Student: One lysine stands out at this site, because it is the positive charge the starting nanobody grips in a patch crowded with acids. The target is an HTH merR-type domain-containing protein from a Flavobacteriales bacterium, possibly just one domain of it. Here are the two chains.

Target sequence: MNKLDIKGRVLMTPRMLSAAMGVCRQTLRNWEKQGVLVPNRVFGKVYYWEDEIAEELERLNANKHKTYHS

Starting nanobody: QVQLQESGGGLVQPGGSLRLSCAASGRGFSSHTMGWFRQAPGKGREFVASIPALTFIEDYTDSVKGRFTISRDNAKNTMYLQMNNLKPEDTATYYCARARVGKNRFNVRDYDHWGQGTQVTVSS

Structure prediction before any mutation:
């Protein structure tokens, strides 16, 4: 629940990312298998860089809008 | 790319309050940590506060903790800085900025987009 901060960057646990996106952890796992929102793993623990996830989400959303306007 | 414009600065007496706004246009506001920095005459630009895009976990420099509150509204592409109990030492030009991905959000050199600044003057 507490903030994780390494080298001035925010880390998220799967619980934090799940809450931020409103999806279950199975959805995060499925996305990882598809190469979307790929986590980092250290000693069997899974975490995400908040800044990278935020940027990737905008990229994915931009691609969705391009499809609608083609 | 994002373009940033601050507003809400002005002259206030000690103990007063101001609310700064940072309006973003273009792309890249909702995907990035945003920050407020300030620069007093003759000094370097220093970190004031930051707020990440997803977690909204606020960080503040020690001298403003308990007095300033950062917030953001990603739907409106706008960031705010509520400044209460202002002191003469808060006098500075305040800048909003967007942090680079993969970089230290406390370091001025790791921000790559800046507004033009808004002046805050605290004087009797």
């Amino acid at each position: 629940m507490n903030k994780l901060d390494i080298k001035g960057r925010v880390l998220m646990t799967p619980r934090m990312l799940s809450a931020a996106m409103g999806v279950c952890r199975q959805t995060l796992r499925n996305w990882e298998k598809q190469g979307v929102l790929v986590p980092n793993r250290v000693f069997g623990k899974v975490y995400y860089w908040e800044d990278e996830i935020a940027e990737e989400l905008e990229r994915l959303n931009a691609n969705k809008h391009k499809t609608y306007h083609s | 790319q994002v373009q940033l414009q601050e507003s809400g600065g002005g002259l206030v007496q000690p103990g007063g309050s101001l609310r700064l706004s940072c309006a973003a246009s273009g792309r890249g506001f909702s995907s990035h940590t945003m920050g407020w920095f300030r620069q007093a005459p003759g000094k370097g630009r220093e970190f004031v506060a930051s707020i990440p895009a997803l977690t909204f976990i606020e960080d503040y420099t020690d001298s403003v903790k308990g007095r300033f509150t950062i917030s953001r509204d990603n739907a409106k592409n706008t960031m705010y800085l509520q400044m209460n109990n202002l002191k003469p030492e808060d006098t500075a030009t305040y800048y909003c900025a967007r942090a680079r991905v993969g970089k230290n959000r406390f370091n001025v050199r790791d921000y790559d987009h800046w507004g033009q600044g808004t002046q805050v003057t605290v004087s009797s």

That lysine is target Lys3. What holds it, and what surrounds it?

Tutor: Binder Asp59, in CDR2, forms a salt bridge with it, though target Asp5 sits close by with the same charge as Asp59. Elsewhere in CDR2, Leu54 lies against target Met12, Glu50, Ile53, Ala54 and Leu57. In CDR3, Arg105 pairs with target Asp5 and runs along target Gly8, while Val101 and Gly102 meet the acidic helix around target Asp51. In CDR1, Ser31 reaches target Glu58. Numbering simply counts along each chain, not by an antibody scheme. Every structure here, and every verdict on binding, comes from prediction; nothing has been measured.

Student: Start in CDR1 with p.Gly28Asn. Gly28 only grazes target Glu58. What does a polar side chain do there?

Tutor: The variant underperforms in silico, so the starting nanobody remains the working design. Asn28 still only grazes target Glu58. The contacts don't explain the loss.

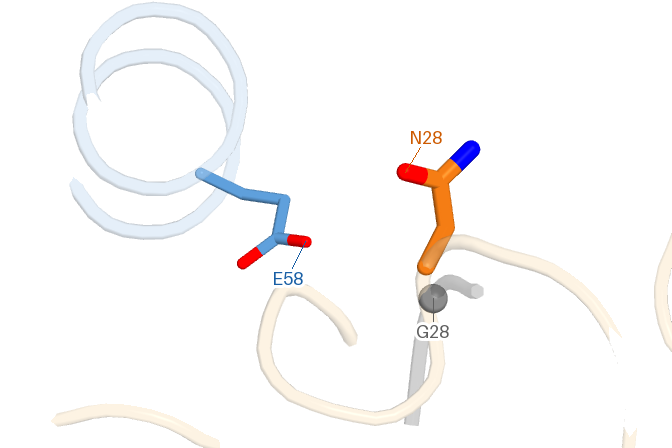
Close-up of p.Gly28Asn, with the old side chain in gray, the new one in orange and target Glu58 in blue. Each close-up shows one of several predicted models, with close polar atoms joined by dashes; only those that persist from model to model count as bonds in the text.

Student: Next is p.Leu54Gly, in CDR2. Leu54 has that broad greasy contact, plus a hydrogen bond from its backbone to target Glu50. What if the side chain goes?

Tutor: The substitution is strongly disfavored by the calculation and is dropped. The prediction doesn't settle on a trustworthy pose, so there are no new contacts to read. The likely reason is size: glycine has no side chain to cover target Met12 and Leu57.

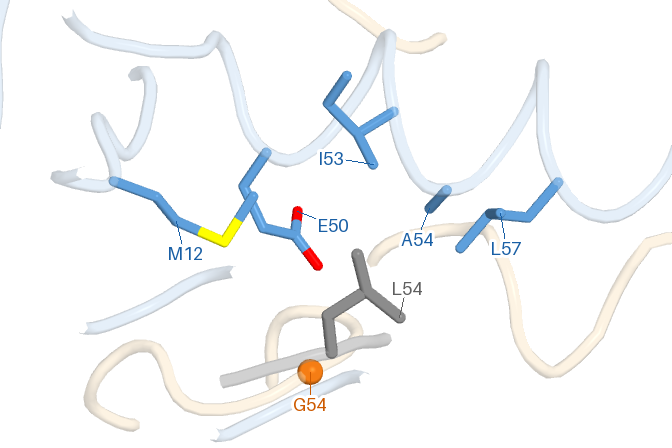
Close-up of p.Leu54Gly, laid onto the earlier design's pose, with target Met12, Glu50, Ile53, Ala54 and Leu57.

Student: In CDR3, p.Arg105Lys keeps the positive charge. Arg105 has its salt bridge with target Asp5, lies against target Gly8, and bonds to that glycine's backbone through both its own backbone and its side chain. It also sits near target Lys3, a like charge. Is lysine an adequate stand-in?

Tutor: Not by this prediction: the change is computed to be unfavorable, and Arg105 stays. Lys105 keeps the salt bridge, the backbone pairing and the contact with target Gly8, but its side chain no longer hydrogen-bonds to that glycine's backbone. That missing bond probably accounts for the drop.

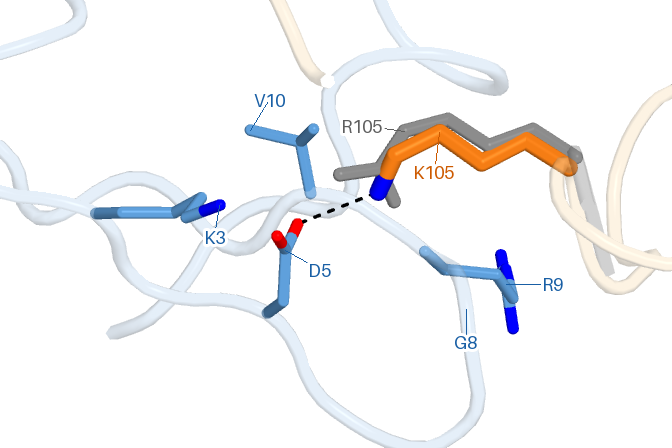
Close-up of p.Arg105Lys, with target Lys3, Asp5, Gly8, Arg9 and Val10.

Student: Back to the residue holding target Lys3. The substitution p.Asp59Asn keeps roughly the same size but removes the charge, and with it any repulsion from target Asp5. Which effect matters more?

Tutor: The variant falls far behind the working design in silico, and Asp59 is kept. No reliable pose emerges, so the new contacts are unknown. Asparagine is neutral and cannot form a salt bridge with target Lys3, which is the likeliest cause.

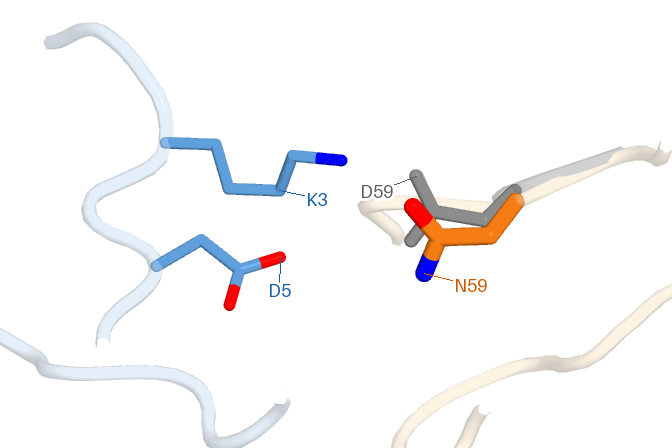
Close-up of p.Asp59Asn, laid onto the earlier design's pose, with target Lys3 and Asp5.

Student: Consider a gentler change at the greasy position: p.Leu54Val. Leu54 still spans target Met12, Glu50, Ile53, Ala54 and Leu57. Valine is also greasy, only shorter.

Tutor: It underperforms in silico, and leucine stays. Val54 keeps the backbone hydrogen bond to target Glu50 and touches target Glu50 and Ala54, but loses target Met12, Ile53 and Leu57. The shorter side chain presumably can't cover as much of the greasy surface.

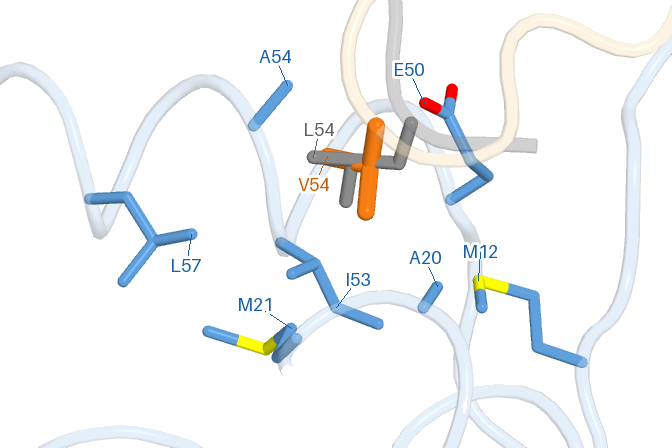
Close-up of p.Leu54Val, with target Met12, Ala20, Met21, Glu50, Ile53, Ala54 and Leu57.

Student: Now p.Pro52Thr, also in CDR2. Pro52 merely brushes target Val10 and Glu50. What might a small hydroxyl-bearing side chain do?

Tutor: This variant outperforms the working design in silico, so Thr52 is carried forward. Its side chain hydrogen-bonds to target Glu50. Nearby, the backbone of binder Thr55 gains a bond to the same glutamate, and binder Ile57 now rests against target Val10. A plausible reason is polarity: threonine can hydrogen-bond to an acid, whereas proline's side chain cannot.

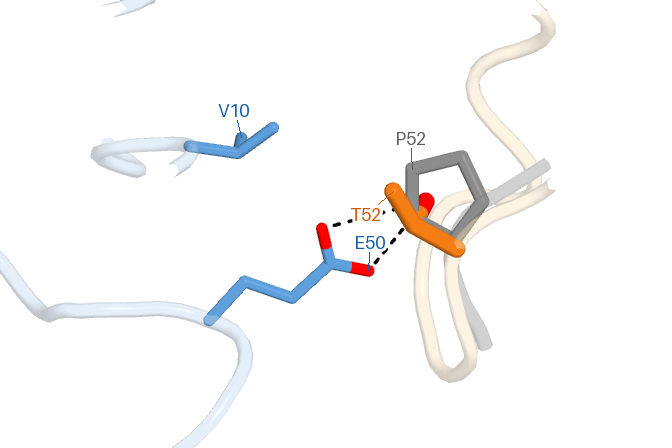
Close-up of p.Pro52Thr, with target Val10 and Glu50.

Student: With Thr52 in place, try p.Lys103Tyr in CDR3. Lys103 makes only glancing contact with target Gly8, Arg9 and Asp51. Would an aromatic ring do more?

Tutor: It is strongly disfavored by the calculation, so Lys103 stays. Tyr103 does lie against target Asp51, but binder Val101 loses its contact with target Glu52, and binder Asn104 loses target Gly8. The bulky ring may disturb its neighbors in the loop.

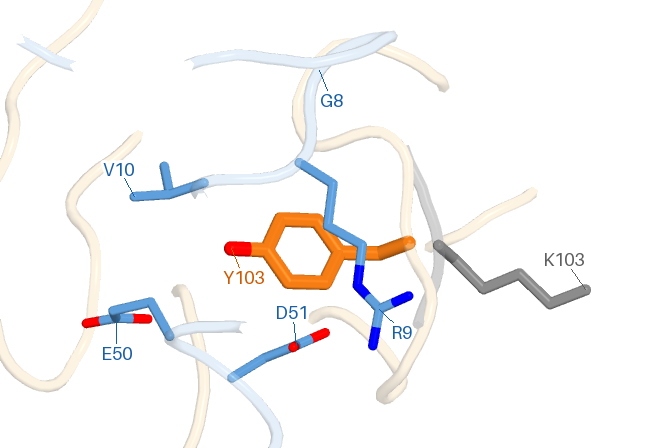
Close-up of p.Lys103Tyr, with target Gly8, Arg9, Val10, Glu50 and Asp51.

Student: Thr52 now hydrogen-bonds to target Glu50. On paper, p.Thr52Lys offers that acid a full positive charge. How does it fare?

Tutor: It is computed to be highly unfavorable, and Thr52 remains. There is no dependable pose, so the contacts can't tell us why. Lysine's extra length may simply fit poorly here, despite the suitable charge.

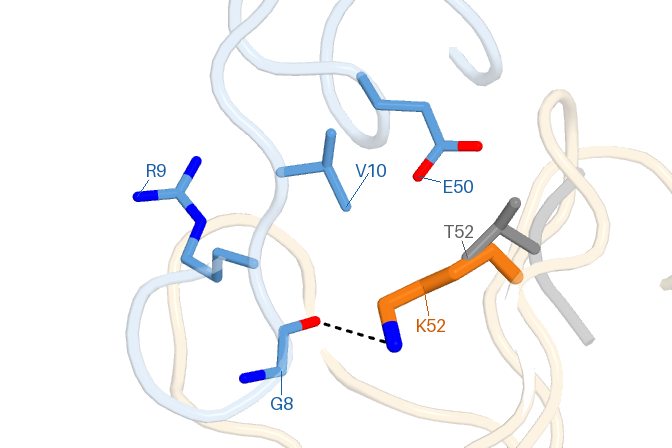
Close-up of p.Thr52Lys, with target Gly8, Arg9, Val10 and Glu50.

Student: Farther along CDR2, p.Ile57Met exchanges one greasy side chain for a longer, more flexible one. Ile57 currently rests against target Val10.

Tutor: The calculation sees essentially no difference, so the working design keeps Ile57. Met57 touches target Lys3 as well as Val10. Both side chains are greasy and of similar bulk, which probably explains the tie.

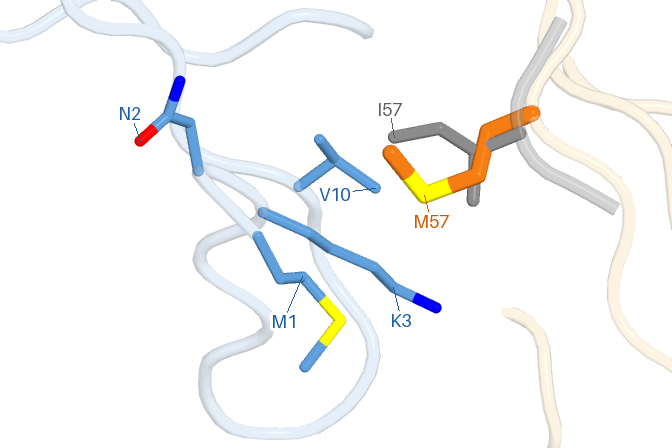
Close-up of p.Ile57Met, with target Met1, Asn2, Lys3 and Val10.

Student: What about p.Thr55Leu? Thr55 lies against target Glu50 and hydrogen-bonds to it through both backbone and side chain. Leucine would give up the side-chain bond.

Tutor: The substitution is favored by the calculation, and Leu55 joins Thr52 in the working design. The backbone bond to target Glu50 persists, and the new side chain covers target Met12 as well as Glu50. Greasy contact with that methionine likely outweighs the lost hydrogen bond.

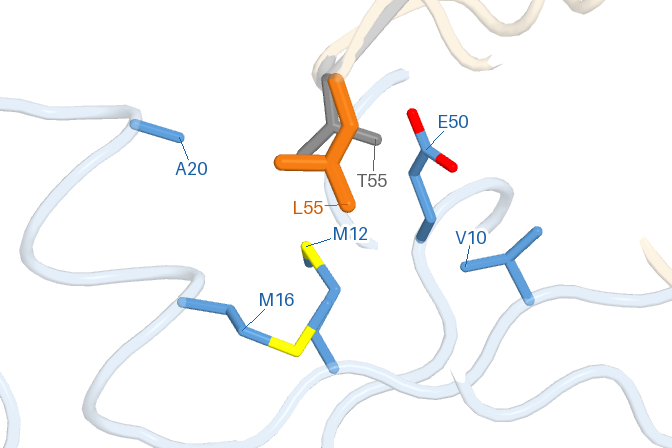
Close-up of p.Thr55Leu, with target Val10, Met12, Met16, Ala20 and Glu50.

Student: In CDR3, Phe106 rests against target Gly8. The variant p.Phe106Tyr keeps the ring and adds a hydroxyl. Does that count for anything?

Tutor: It is computed to be neither favorable nor unfavorable, and Phe106 stays. Tyr106 still meets target Gly8 and adds contact and a hydrogen bond with target Asp5. The retained ring may explain why little changes, but the contacts don't show why the extra bond brings no gain.

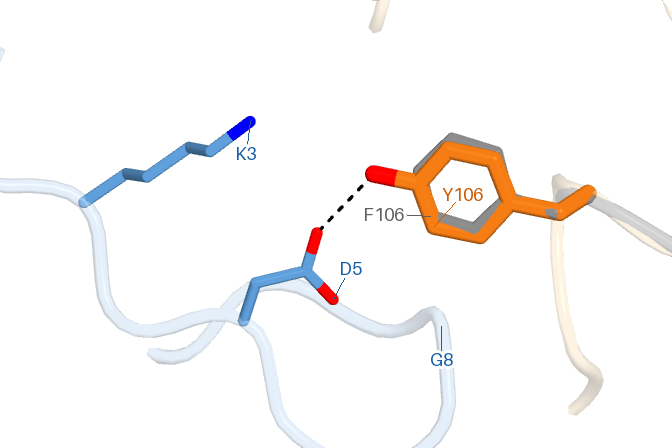
Close-up of p.Phe106Tyr, with target Lys3, Asp5 and Gly8.

Student: Now that Leu55 is present, p.Lys103Tyr comes up again. Lys103 still only skims target Gly8, Arg9 and Asp51. Does the new background alter the answer?

Tutor: No, it again underperforms by a wide margin in silico, and Lys103 is retained. Tyr103 lies against target Asp51, and binder Asn104 gains a hydrogen bond to the backbone of target Lys7. Yet binder Val101 loses target Asp51, and binder Thr52 loses its packing against target Glu50. As before, the ring's bulk may be upsetting nearby contacts.

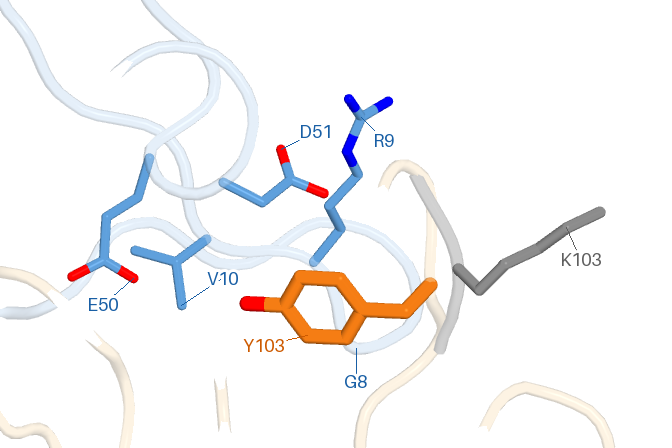
Close-up of p.Lys103Tyr in the design carrying Leu55, with target Gly8, Arg9, Val10, Glu50 and Asp51.

Student: Return to position 57 with p.Ile57Val. Ile57 now touches both target Lys3 and Val10, and valine is slightly smaller.

Tutor: The result is level with the working design, so Ile57 stays. Val57 keeps target Lys3 but gives up target Val10. Losing that contact seems to cost little, perhaps because the change in size is so small.

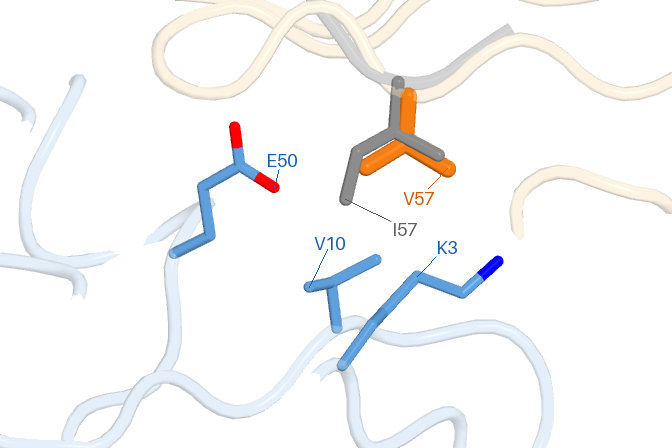
Close-up of p.Ile57Val, with target Lys3, Val10 and Glu50.

Student: Then a polar test of the same spot, p.Ile57Gln. It starts from the same contacts with target Lys3 and Val10.

Tutor: Again the calculation favors neither side, and isoleucine is kept. Gln57 only skims target Asp5 and Val10. Since valine, methionine and glutamine all come out even, the predictions probably don't depend much on greasiness here.

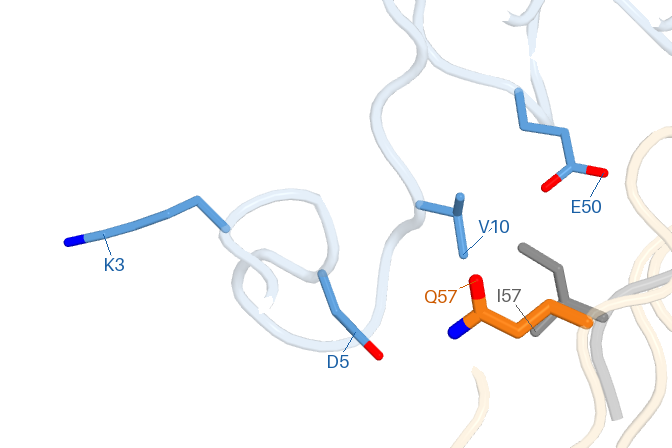
Close-up of p.Ile57Gln, with target Lys3, Asp5, Val10 and Glu50.

Student: Next door, p.Phe56Tyr adds a hydroxyl to a ring that scarcely meets target Glu50.

Tutor: The variant performs on a par with the working design in silico, and Phe56 remains. Tyr56 has the same faint contact with target Glu50. A side chain so little involved has little to change.

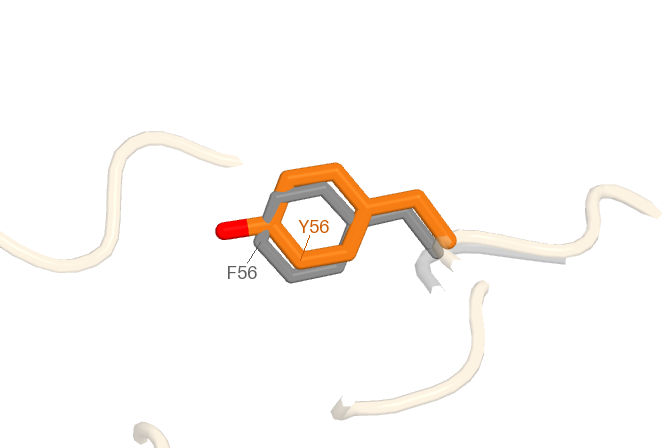
Close-up of p.Phe56Tyr, where no target residue is close enough to be drawn.

Student: One more idea for position 54 is p.Leu54Arg. Leu54 now covers target Met12, Glu50 and Leu57, with its backbone bonded to Glu50. Arginine would bring a positive charge toward all those acids.

Tutor: It is strongly disfavored by the calculation, and Leu54 stays. Arg54 keeps the backbone bond, touches target Ala54 and forms a salt bridge with target Glu58, to which binder Ser30 also gains a hydrogen bond. But contact with target Met12 and Leu57 is gone, and a charged side chain is probably a poor replacement for leucine beside them.

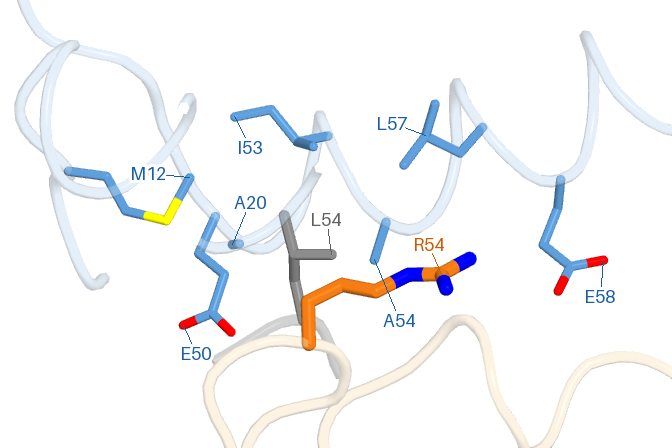
Close-up of p.Leu54Arg, with target Met12, Ala20, Glu50, Ile53, Ala54, Leu57 and Glu58.

Student: So which design comes out on top?

Tutor: The starting nanobody with p.Pro52Thr + p.Thr55Leu. It outperforms the start by a large margin in silico, with moderate confidence in its predicted interface.

Best design: QVQLQESGGGLVQPGGSLRLSCAASGRGFSSHTMGWFRQAPGKGREFVASITALLFIEDYTDSVKGRFTISRDNAKNTMYLQMNNLKPEDTATYYCARARVGKNRFNVRDYDHWGQGTQVTVSS

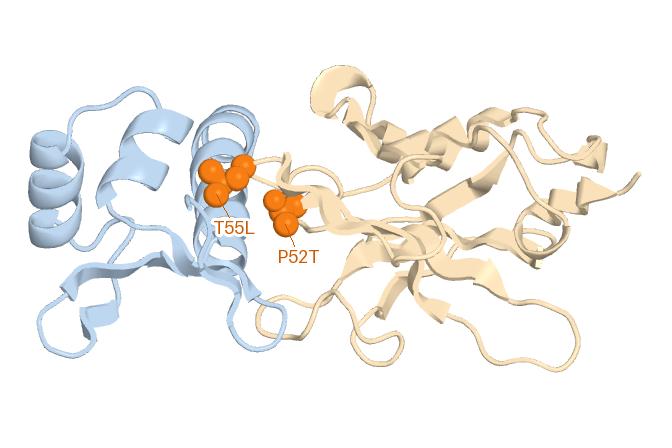
The whole final complex, with the target in pale blue, the binder in pale orange and the side chains that differ from the start as orange spheres.

Student: What does this target want from a binder?

Tutor: The predictions favor a greasy center ringed by well-placed polar and charged groups. At binder position 54, they favor leucine, to cover target Met12 and Leu57; avoid glycine, valine and arginine. Leucine also suits position 55, beside the same methionine.

Position 52 favors a small side chain that can hydrogen-bond to target Glu50. Threonine does better than proline, while lysine does far worse, so an acid nearby doesn't make every positive charge welcome.

Keep a negative charge at position 59 for target Lys3, and arginine at 105 for target Asp5 and Gly8. Lysine at 105 saves the charge but loses a hydrogen bond. Avoid tyrosine at 103, which fares badly in two backgrounds, and asparagine at 28, though the reason there is unclear.

Positions 56, 57 and 106 tolerate the changes tried, so they offer room to vary but no predicted gain so far. Ser31, Val101 and Gly102 also contact the target's acidic helix, but no substitution tests them, so their importance remains open.